User: The target is a yippee-like protein from flowering plants, possibly just one domain of it: MAEVVGPRIYSCYNCRNHVCLHDDIISKAFQGRHGRAFLFSHAMNIVVGPKEDRQLMTGLHTVADIYCGDCREVLGWKYERAYEETQKYKEGKFIFEKSKITKENW

The starting binder is a nanobody: QVKLEESGGGLVQAGGSLRLSCAASGRTFSIDIMGWFRQTPGKERELVAAIEVLSGITHYADSVKGRFTISRDNAKSTVYLQMNSLKPEDTAVYYCAAEVTPRDPKYWGPGTQVTVSS

Computed backbone of the complex, before any changes:
Amino acid sequence: MAEVVGPRIYSCYNCRNHVCLHDDIISKAFQGRHGRAFLFSHAMNIVVGPKEDRQLMTGLHTVADIYCGDCREVLGWKYERAYEETQKYKEGKFIFEKSKITKENW
Amino acid sequence: QVKLEESGGGLVQAGGSLRLSCAASGRTFSIDIMGWFRQTPGKERELVAAIEVLSGITHYADSVKGRFTISRDNAKSTVYLQMNSLKPEDTAVYYCAAEVTPRDPKYWGPGTQVTVSS
């Protein structure tokens, strides 16, 4: 069976803009409004929305929605800051909801 | 919507044990983390314990570490708080809570009273 050569791209579910890579997944152990959500180290072609402070069960975080750069659909959120030491791995990282992205040719 | 219902509260002597249960219903597939808060009159709710649904990672307030254990039954969408070596300072209303995303408000249960007599 031939394996796909080159990056495994996820695109926006609505307009197919390329937004993140499979190889950039840090964790698949998150949930979102519409089911599973994946934490990514990088994102492309997105717009970061207004920052908001939120007191989560895991401590204070600063979060912002992320939008597709082309069609402006909400695709997930970014952890701008995480104040608890055990949560610092999320800082600067992006959650994409699985239902908001689709595999591009793989 | 997620709905949370607690049970298991009551009156217990210092040194005793209680087990709280929280049943989640509705759109439970989106719950990311569940946990317990407690509140005494005139004070803010404080986190007691939480469990991350997919990873199973647990979090505890320092005041309860070693005495309380949070656990989860995925098949029943139920979270438990085993409270051992109870102290009068543990007296509070205990609330079950659930988080879906950081951008959504928490879902709360109605609360259950735990009273620890000396």

How does it sit on the target?

Advisor: Its CDR1 lies along the target loop from Gln31 to Gly35, with Leu54 of CDR2 alongside. Binder Ile33, Phe37, Leu47 and Ala50 surround target Met57, while CDR3 reaches across target Val63, Asp65 and Trp77. Numbering is sequential along each chain, not by an antibody scheme. All structures and binding effects here are computed, not measured, and may be mistaken.

User: Would changing binder arginine 103 to serine strengthen the grip?

Advisor: Yes, it strengthens predicted binding. Arg103 forms salt bridges with target Glu52 and Asp65 but sits close to the positive Arg54. Serine keeps a hydrogen bond to Asp65, and shedding bulk and repulsion may outweigh the lost bridges. Binder Ile31 also gains a backbone hydrogen bond to target Gln31. This variant becomes the reference, the best design so far, on which substitutions are built and judged.

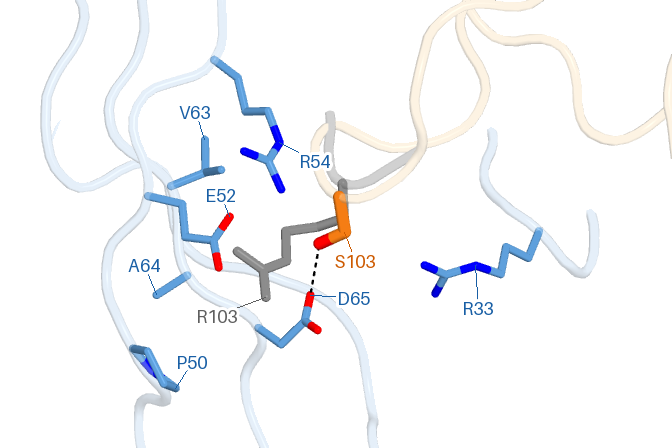
Arginine 103 (gray) to serine (orange), with target residues including Glu52, Arg54 and Asp65 in blue. Throughout, dashed lines are the polar contacts of just the one model drawn; the text follows the consensus of the predictions, so the two can differ.

User: How do phenylalanine 29 to alanine, histidine 59 to leucine and lysine 106 to leucine change affinity?

Advisor: They probably lower it sharply. Ala29 gives up the ring's contact with target His34, though its backbone bonds to Gln31. Leu59 still touches target Thr58, but Leu106 loses lysine's hydrogen bond to the target's Gln55 backbone. Either loss could contribute.

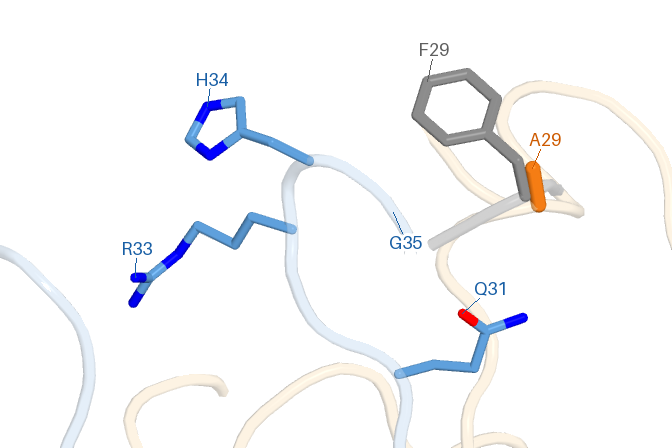
Phenylalanine 29 to alanine, beside target Gln31 and His34.

User: Is a variant with alanine 97 to serine, alanine 98 to glutamine and aspartate 104 to glutamate stronger, weaker or unchanged?

Advisor: Much weaker, by prediction. In the reference, both alanines graze target Met57 and Asp104 forms a salt bridge with target Arg33. The variant cannot be placed reliably, so its contacts offer no explanation.

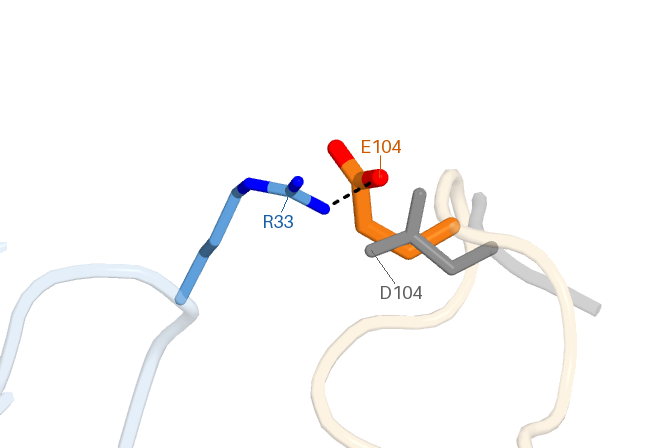
Aspartate 104 to glutamate, with target Arg33.

User: Would phenylalanine 29 to tyrosine with valine 100 to leucine tighten binding?

Advisor: No, the modelled grip weakens. Tyr29 trades packing against target His34 for a backbone bond to Gln31, and Leu100 loses valine's contact with target Gly32 and Arg33. Both may fit this loop less snugly.

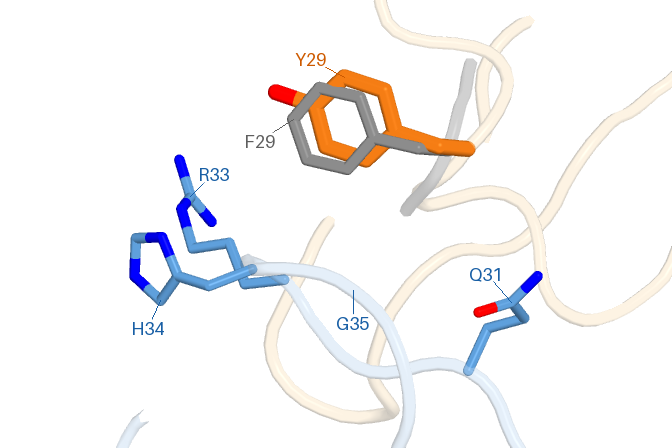
Phenylalanine 29 to tyrosine, near target Gln31 and His34.

User: What happens to affinity with isoleucine 33 to tryptophan, glutamate 99 to methionine and serine 103 to aspartate?

Advisor: It is predicted to fall steeply. Ile33 and Glu99 normally hold target Met57, and Ser103 bonds to target Asp65. No dependable pose emerges, so crowding by tryptophan and repulsion between the aspartates are only possibilities.

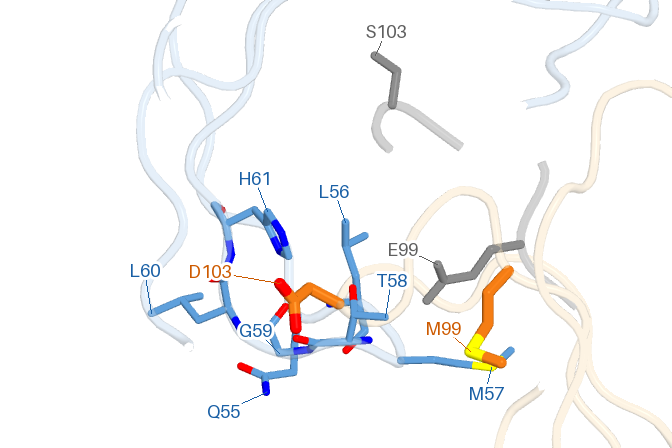
Serine 103 to aspartate and glutamate 99 to methionine, overlaid on the reference pose with target Leu56, Met57 and Thr58.

User: How would you sort aspartate 32 to asparagine, serine 103 to aspartate and aspartate 104 to lysine together: stronger, weaker or no change?

Advisor: A far weaker predicted binder. Asn32 keeps the hydrogen bond to target Gln31, but Lys104 finds no steady partner. Asp103 takes over the salt bridge to target Arg33, and serine's bond to target Asp65 disappears. Moving the negative charge along the loop apparently fails to replace the original arrangement.

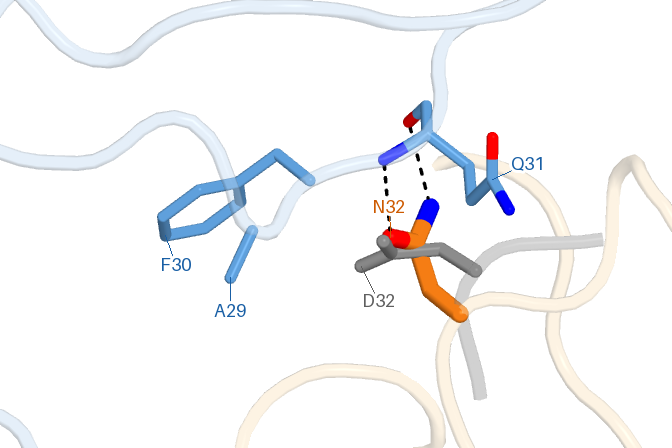
Aspartate 32 to asparagine, with target Ala29, Phe30 and Gln31.

User: Would phenylalanine 29 to tyrosine plus leucine 54 to tyrosine improve the hold?

Advisor: No, the computed hold is much weaker. In the reference, Phe29 meets target His34 and Leu54 nestles against target Ala29, Phe30, Gln31 and Arg36. A ring at 54 might be too large, but the variant's placement is too uncertain to tell.

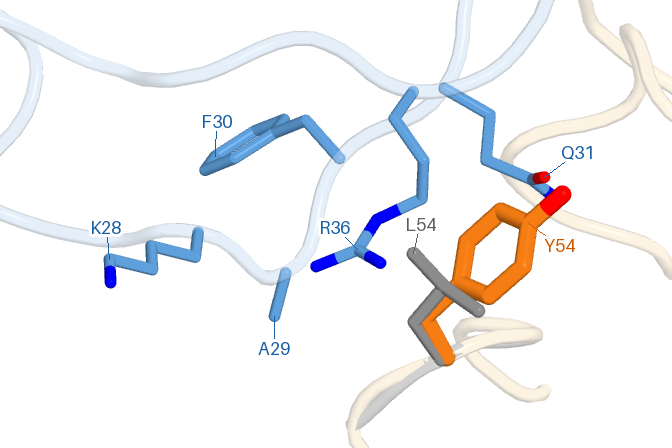
Leucine 54 to tyrosine, overlaid on the reference pose near target Ala29, Phe30 and Arg36.

User: How does affinity respond to aspartate 32 to asparagine, valine 100 to isoleucine and lysine 106 to phenylalanine?

Advisor: It is expected to rise. Phe106 exchanges lysine's bond to the target's Gln55 backbone for packing against Leu56 and Met57, nonpolar side chains that suit an aromatic ring. Asn32 still bonds to target Gln31, and Ile100 still touches target Arg33. The new packing is a plausible cause, though no substitution is isolated. All three join the reference.

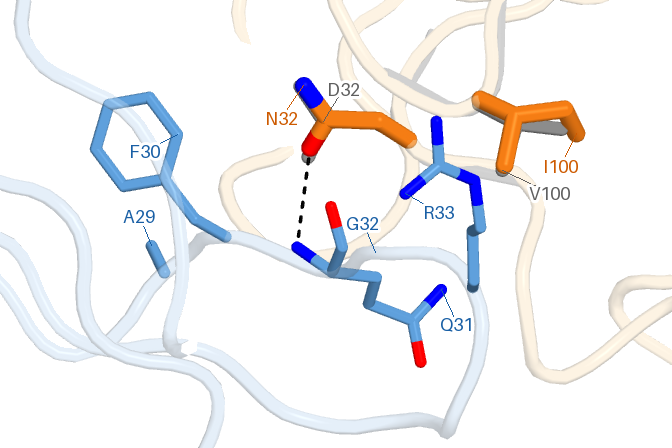
Aspartate 32 to asparagine and valine 100 to isoleucine, along target Ala29 to Arg33.

User: Stronger, weaker or unchanged with glycine 35 to leucine, glutamate 52 to aspartate and aspartate 104 to glutamine?

Advisor: Predicted to be far weaker. Binder Gly35 and Glu52 only brush target Met57 and Thr58, respectively, while neutral glutamine cannot reproduce Asp104's salt bridge to target Arg33. Without a trustworthy pose, the new contacts are unknown.

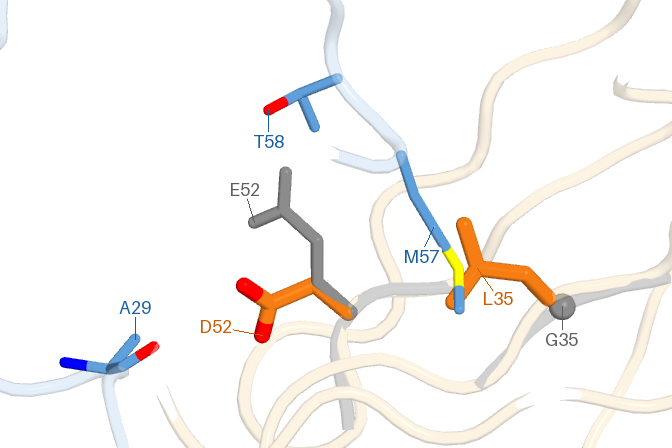
Glutamate 52 to aspartate and glycine 35 to leucine, overlaid on the reference pose near target Met57 and Thr58.

User: Would serine 103 to glutamate strengthen the grip?

Advisor: No, it greatly weakens predicted binding. Glutamate gains a salt bridge to target Arg54, but replaces serine's hydrogen bond with a negative charge close to target Glu52 and Asp65. Repulsion from those acids seems to dominate.

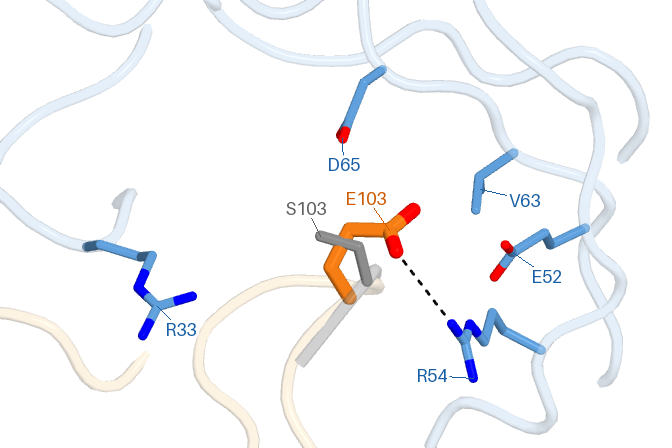
Serine 103 to glutamate, among target Glu52, Arg54 and Asp65.

User: What does alanine 98 to isoleucine do to affinity?

Advisor: It lowers the computed affinity. Both residues scarcely reach target Met57, so the contacts do not explain the drop.

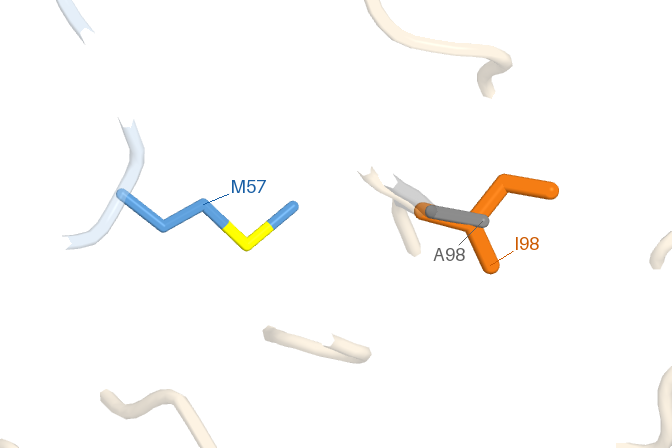
Alanine 98 to isoleucine, with target Met57.

User: Where does serine 103 to tryptophan belong: stronger, weaker or no change?

Advisor: Weaker, in the prediction. Tryptophan spreads over target Arg54, Val63, Ala64, Asp65 and Trp77 and makes a backbone bond to Arg54, but loses serine's bond to Asp65. Binder Ser30, Ile31 and Ile100 also lose contacts with target Gln31 or Arg33, suggesting that accommodating the ring disturbs the fit elsewhere.

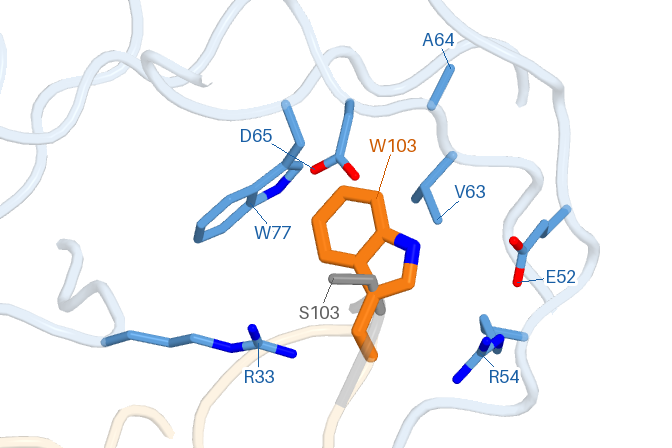
Serine 103 to tryptophan, beside target Arg54, Asp65 and Trp77.

User: Would glycine 35 to arginine, leucine 54 to phenylalanine and phenylalanine 106 to leucine help binding?

Advisor: No, predicted binding is much poorer. They put a long, charged side chain near target Met57, enlarge the residue against target Ala29 to Gln31, and remove the ring covering target Leu56 and Met57. The complex has no reliable arrangement to show which matters.

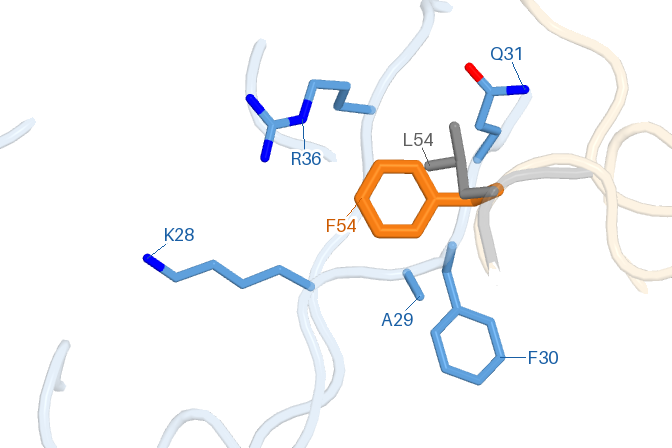
Leucine 54 to phenylalanine, overlaid on the reference pose near target Ala29, Phe30 and Gln31.

User: How does phenylalanine 29 to arginine change affinity?

Advisor: It is predicted to lower it. The ring's packing against target His34 disappears, and arginine merely skims target Gln31 and Gly35. With nothing else substituted, this suggests the aromatic contact is useful.

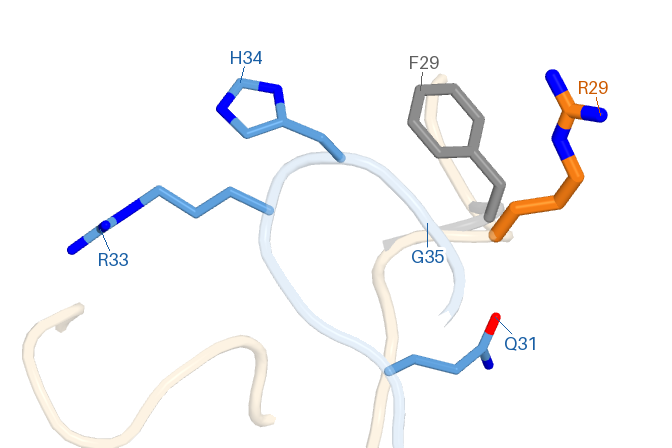
Phenylalanine 29 to arginine, near target Gln31, His34 and Gly35.

User: Do phenylalanine 29 to tyrosine, isoleucine 100 to leucine and aspartate 104 to phenylalanine give a stronger, weaker or similar binder?

Advisor: A much weaker one, as modelled. Tyr29 keeps contact with target His34, but Leu100 leaves target Arg33, and Phe104 only rests against that arginine where aspartate pairs with its charge. A looser hold on Arg33 may be responsible.

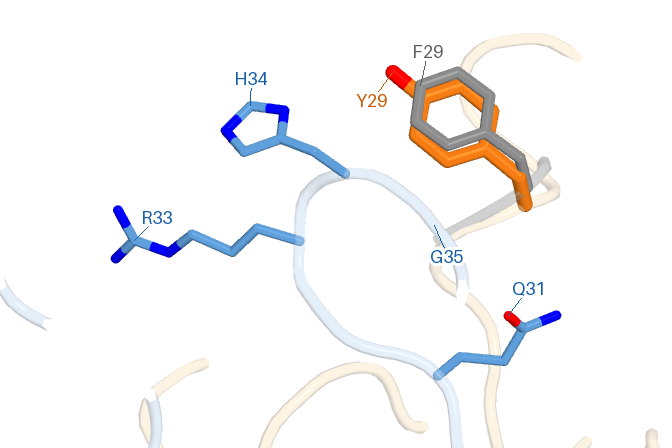
Phenylalanine 29 to tyrosine, with target Gln31, Arg33 and His34.

User: Would proline 102 to histidine with serine 103 to histidine tighten the grip?

Advisor: No, the predicted grip loosens greatly. Both histidines hydrogen-bond to target Asp65, and His102 adds contact with target Arg54. However, proline's contact with target Leu56 goes, as do those of binder Arg27 and Phe29 with target Arg33 and His34. The compact, stiffer original pair may position the binder better.

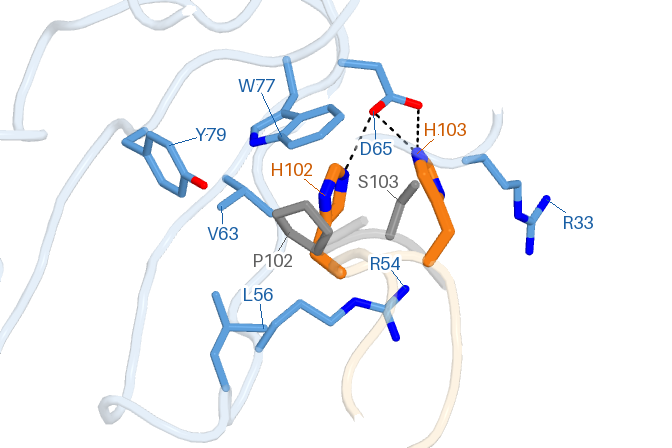
Proline 102 to histidine and serine 103 to histidine, near target Arg54, Leu56, Asp65 and Trp77.

User: How does glutamate 52 to aspartate alone affect affinity?

Advisor: Computed affinity drops sharply. Either binder residue makes only glancing contact with target Thr58, so the contacts leave the cost of this shortening unexplained.

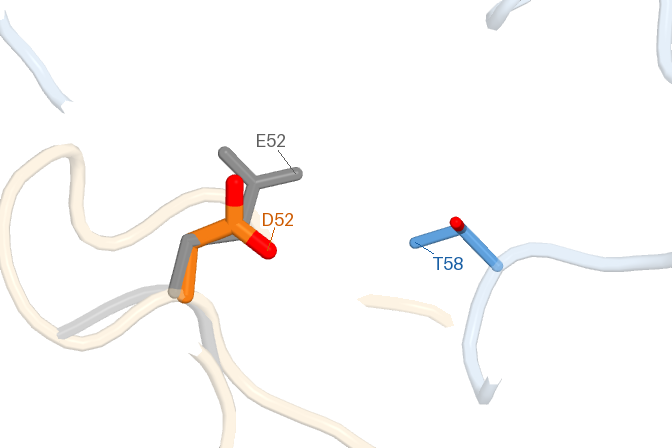
Binder glutamate 52 to aspartate, with target Thr58.

User: Sort isoleucine 57 to glutamate with threonine 101 to tryptophan: stronger, weaker or no change?

Advisor: A stronger predicted binder. Thr101 touches only target Gly32 and Trp77. Tryptophan keeps both, adds target Arg33, Val74, Gly76 and Glu97, and hydrogen-bonds to Asp65. Its broad ring with an NH donor seems suited to this partly nonpolar, partly charged surface. Binder residue 57 has no lasting target contact either way, though an indirect contribution remains possible. Both substitutions enter the reference.

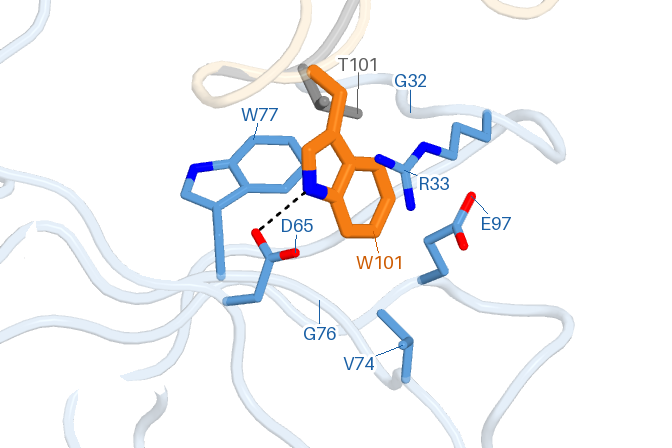
Threonine 101 to tryptophan, among target Arg33, Asp65, Val74 and Trp77.

User: Would asparagine 32 to phenylalanine and glutamate 99 to tyrosine strengthen binding?

Advisor: No, it is expected to weaken severely. Asn32 and Glu99 hydrogen-bond to the target backbone at Gln31 and Met57, respectively. Bulky rings could disrupt both bonds, but there is no credible pose to confirm that.

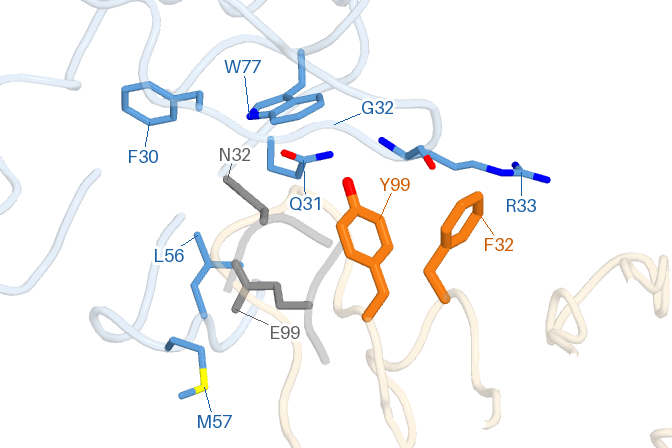
Glutamate 99 to tyrosine and asparagine 32 to phenylalanine, with target Gln31, Leu56 and Met57.

User: Which design is best overall?

Advisor: The current reference, which has a confident modelled interface and far better predicted binding than the start. It carries aspartate 32 to asparagine, isoleucine 57 to glutamate, valine 100 to isoleucine, threonine 101 to tryptophan, arginine 103 to serine and lysine 106 to phenylalanine.

Its sequence is: QVKLEESGGGLVQAGGSLRLSCAASGRTFSINIMGWFRQTPGKERELVAAIEVLSGETHYADSVKGRFTISRDNAKSTVYLQMNSLKPEDTAVYYCAAEIWPSDPFYWGPGTQVTVSS

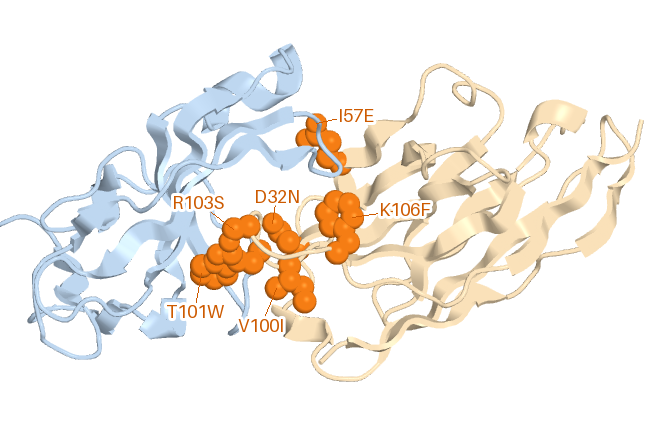
The whole final complex, with the target pale blue, the binder pale orange and side chains that differ from the start as orange spheres.

User: What does this target want from a binder?

Advisor: The predictions favor nonpolar cover for target Met57, supplied by binder Ile33, Phe37, Leu47, Ala50 and Phe106, with Glu99 bonding to that methionine's backbone. Along the target's Gln31 to His34 loop, they favor binder Phe29, Leu54 and a beta-branched residue at 100 for packing, a small hydrogen-bonding residue at 32, and Asp104 to pair with target Arg33. Around target Asp65 and Trp77, they favor a broad tryptophan at 101, proline at 102 and a small, neutral serine at 103. Many of these preferences rest on combined substitutions, with position 103 the best supported individually.

Single substitutions argue against charge or bulk at binder position 103, arginine at 29, isoleucine at 98 and shortening binder Glu52, even though the last two positions hardly meet the target. More tentatively, the predictions favor keeping binder Gly35, retaining the negative charge at 104, and avoiding leucine at 100 and aromatic rings at 32, 54 and 99.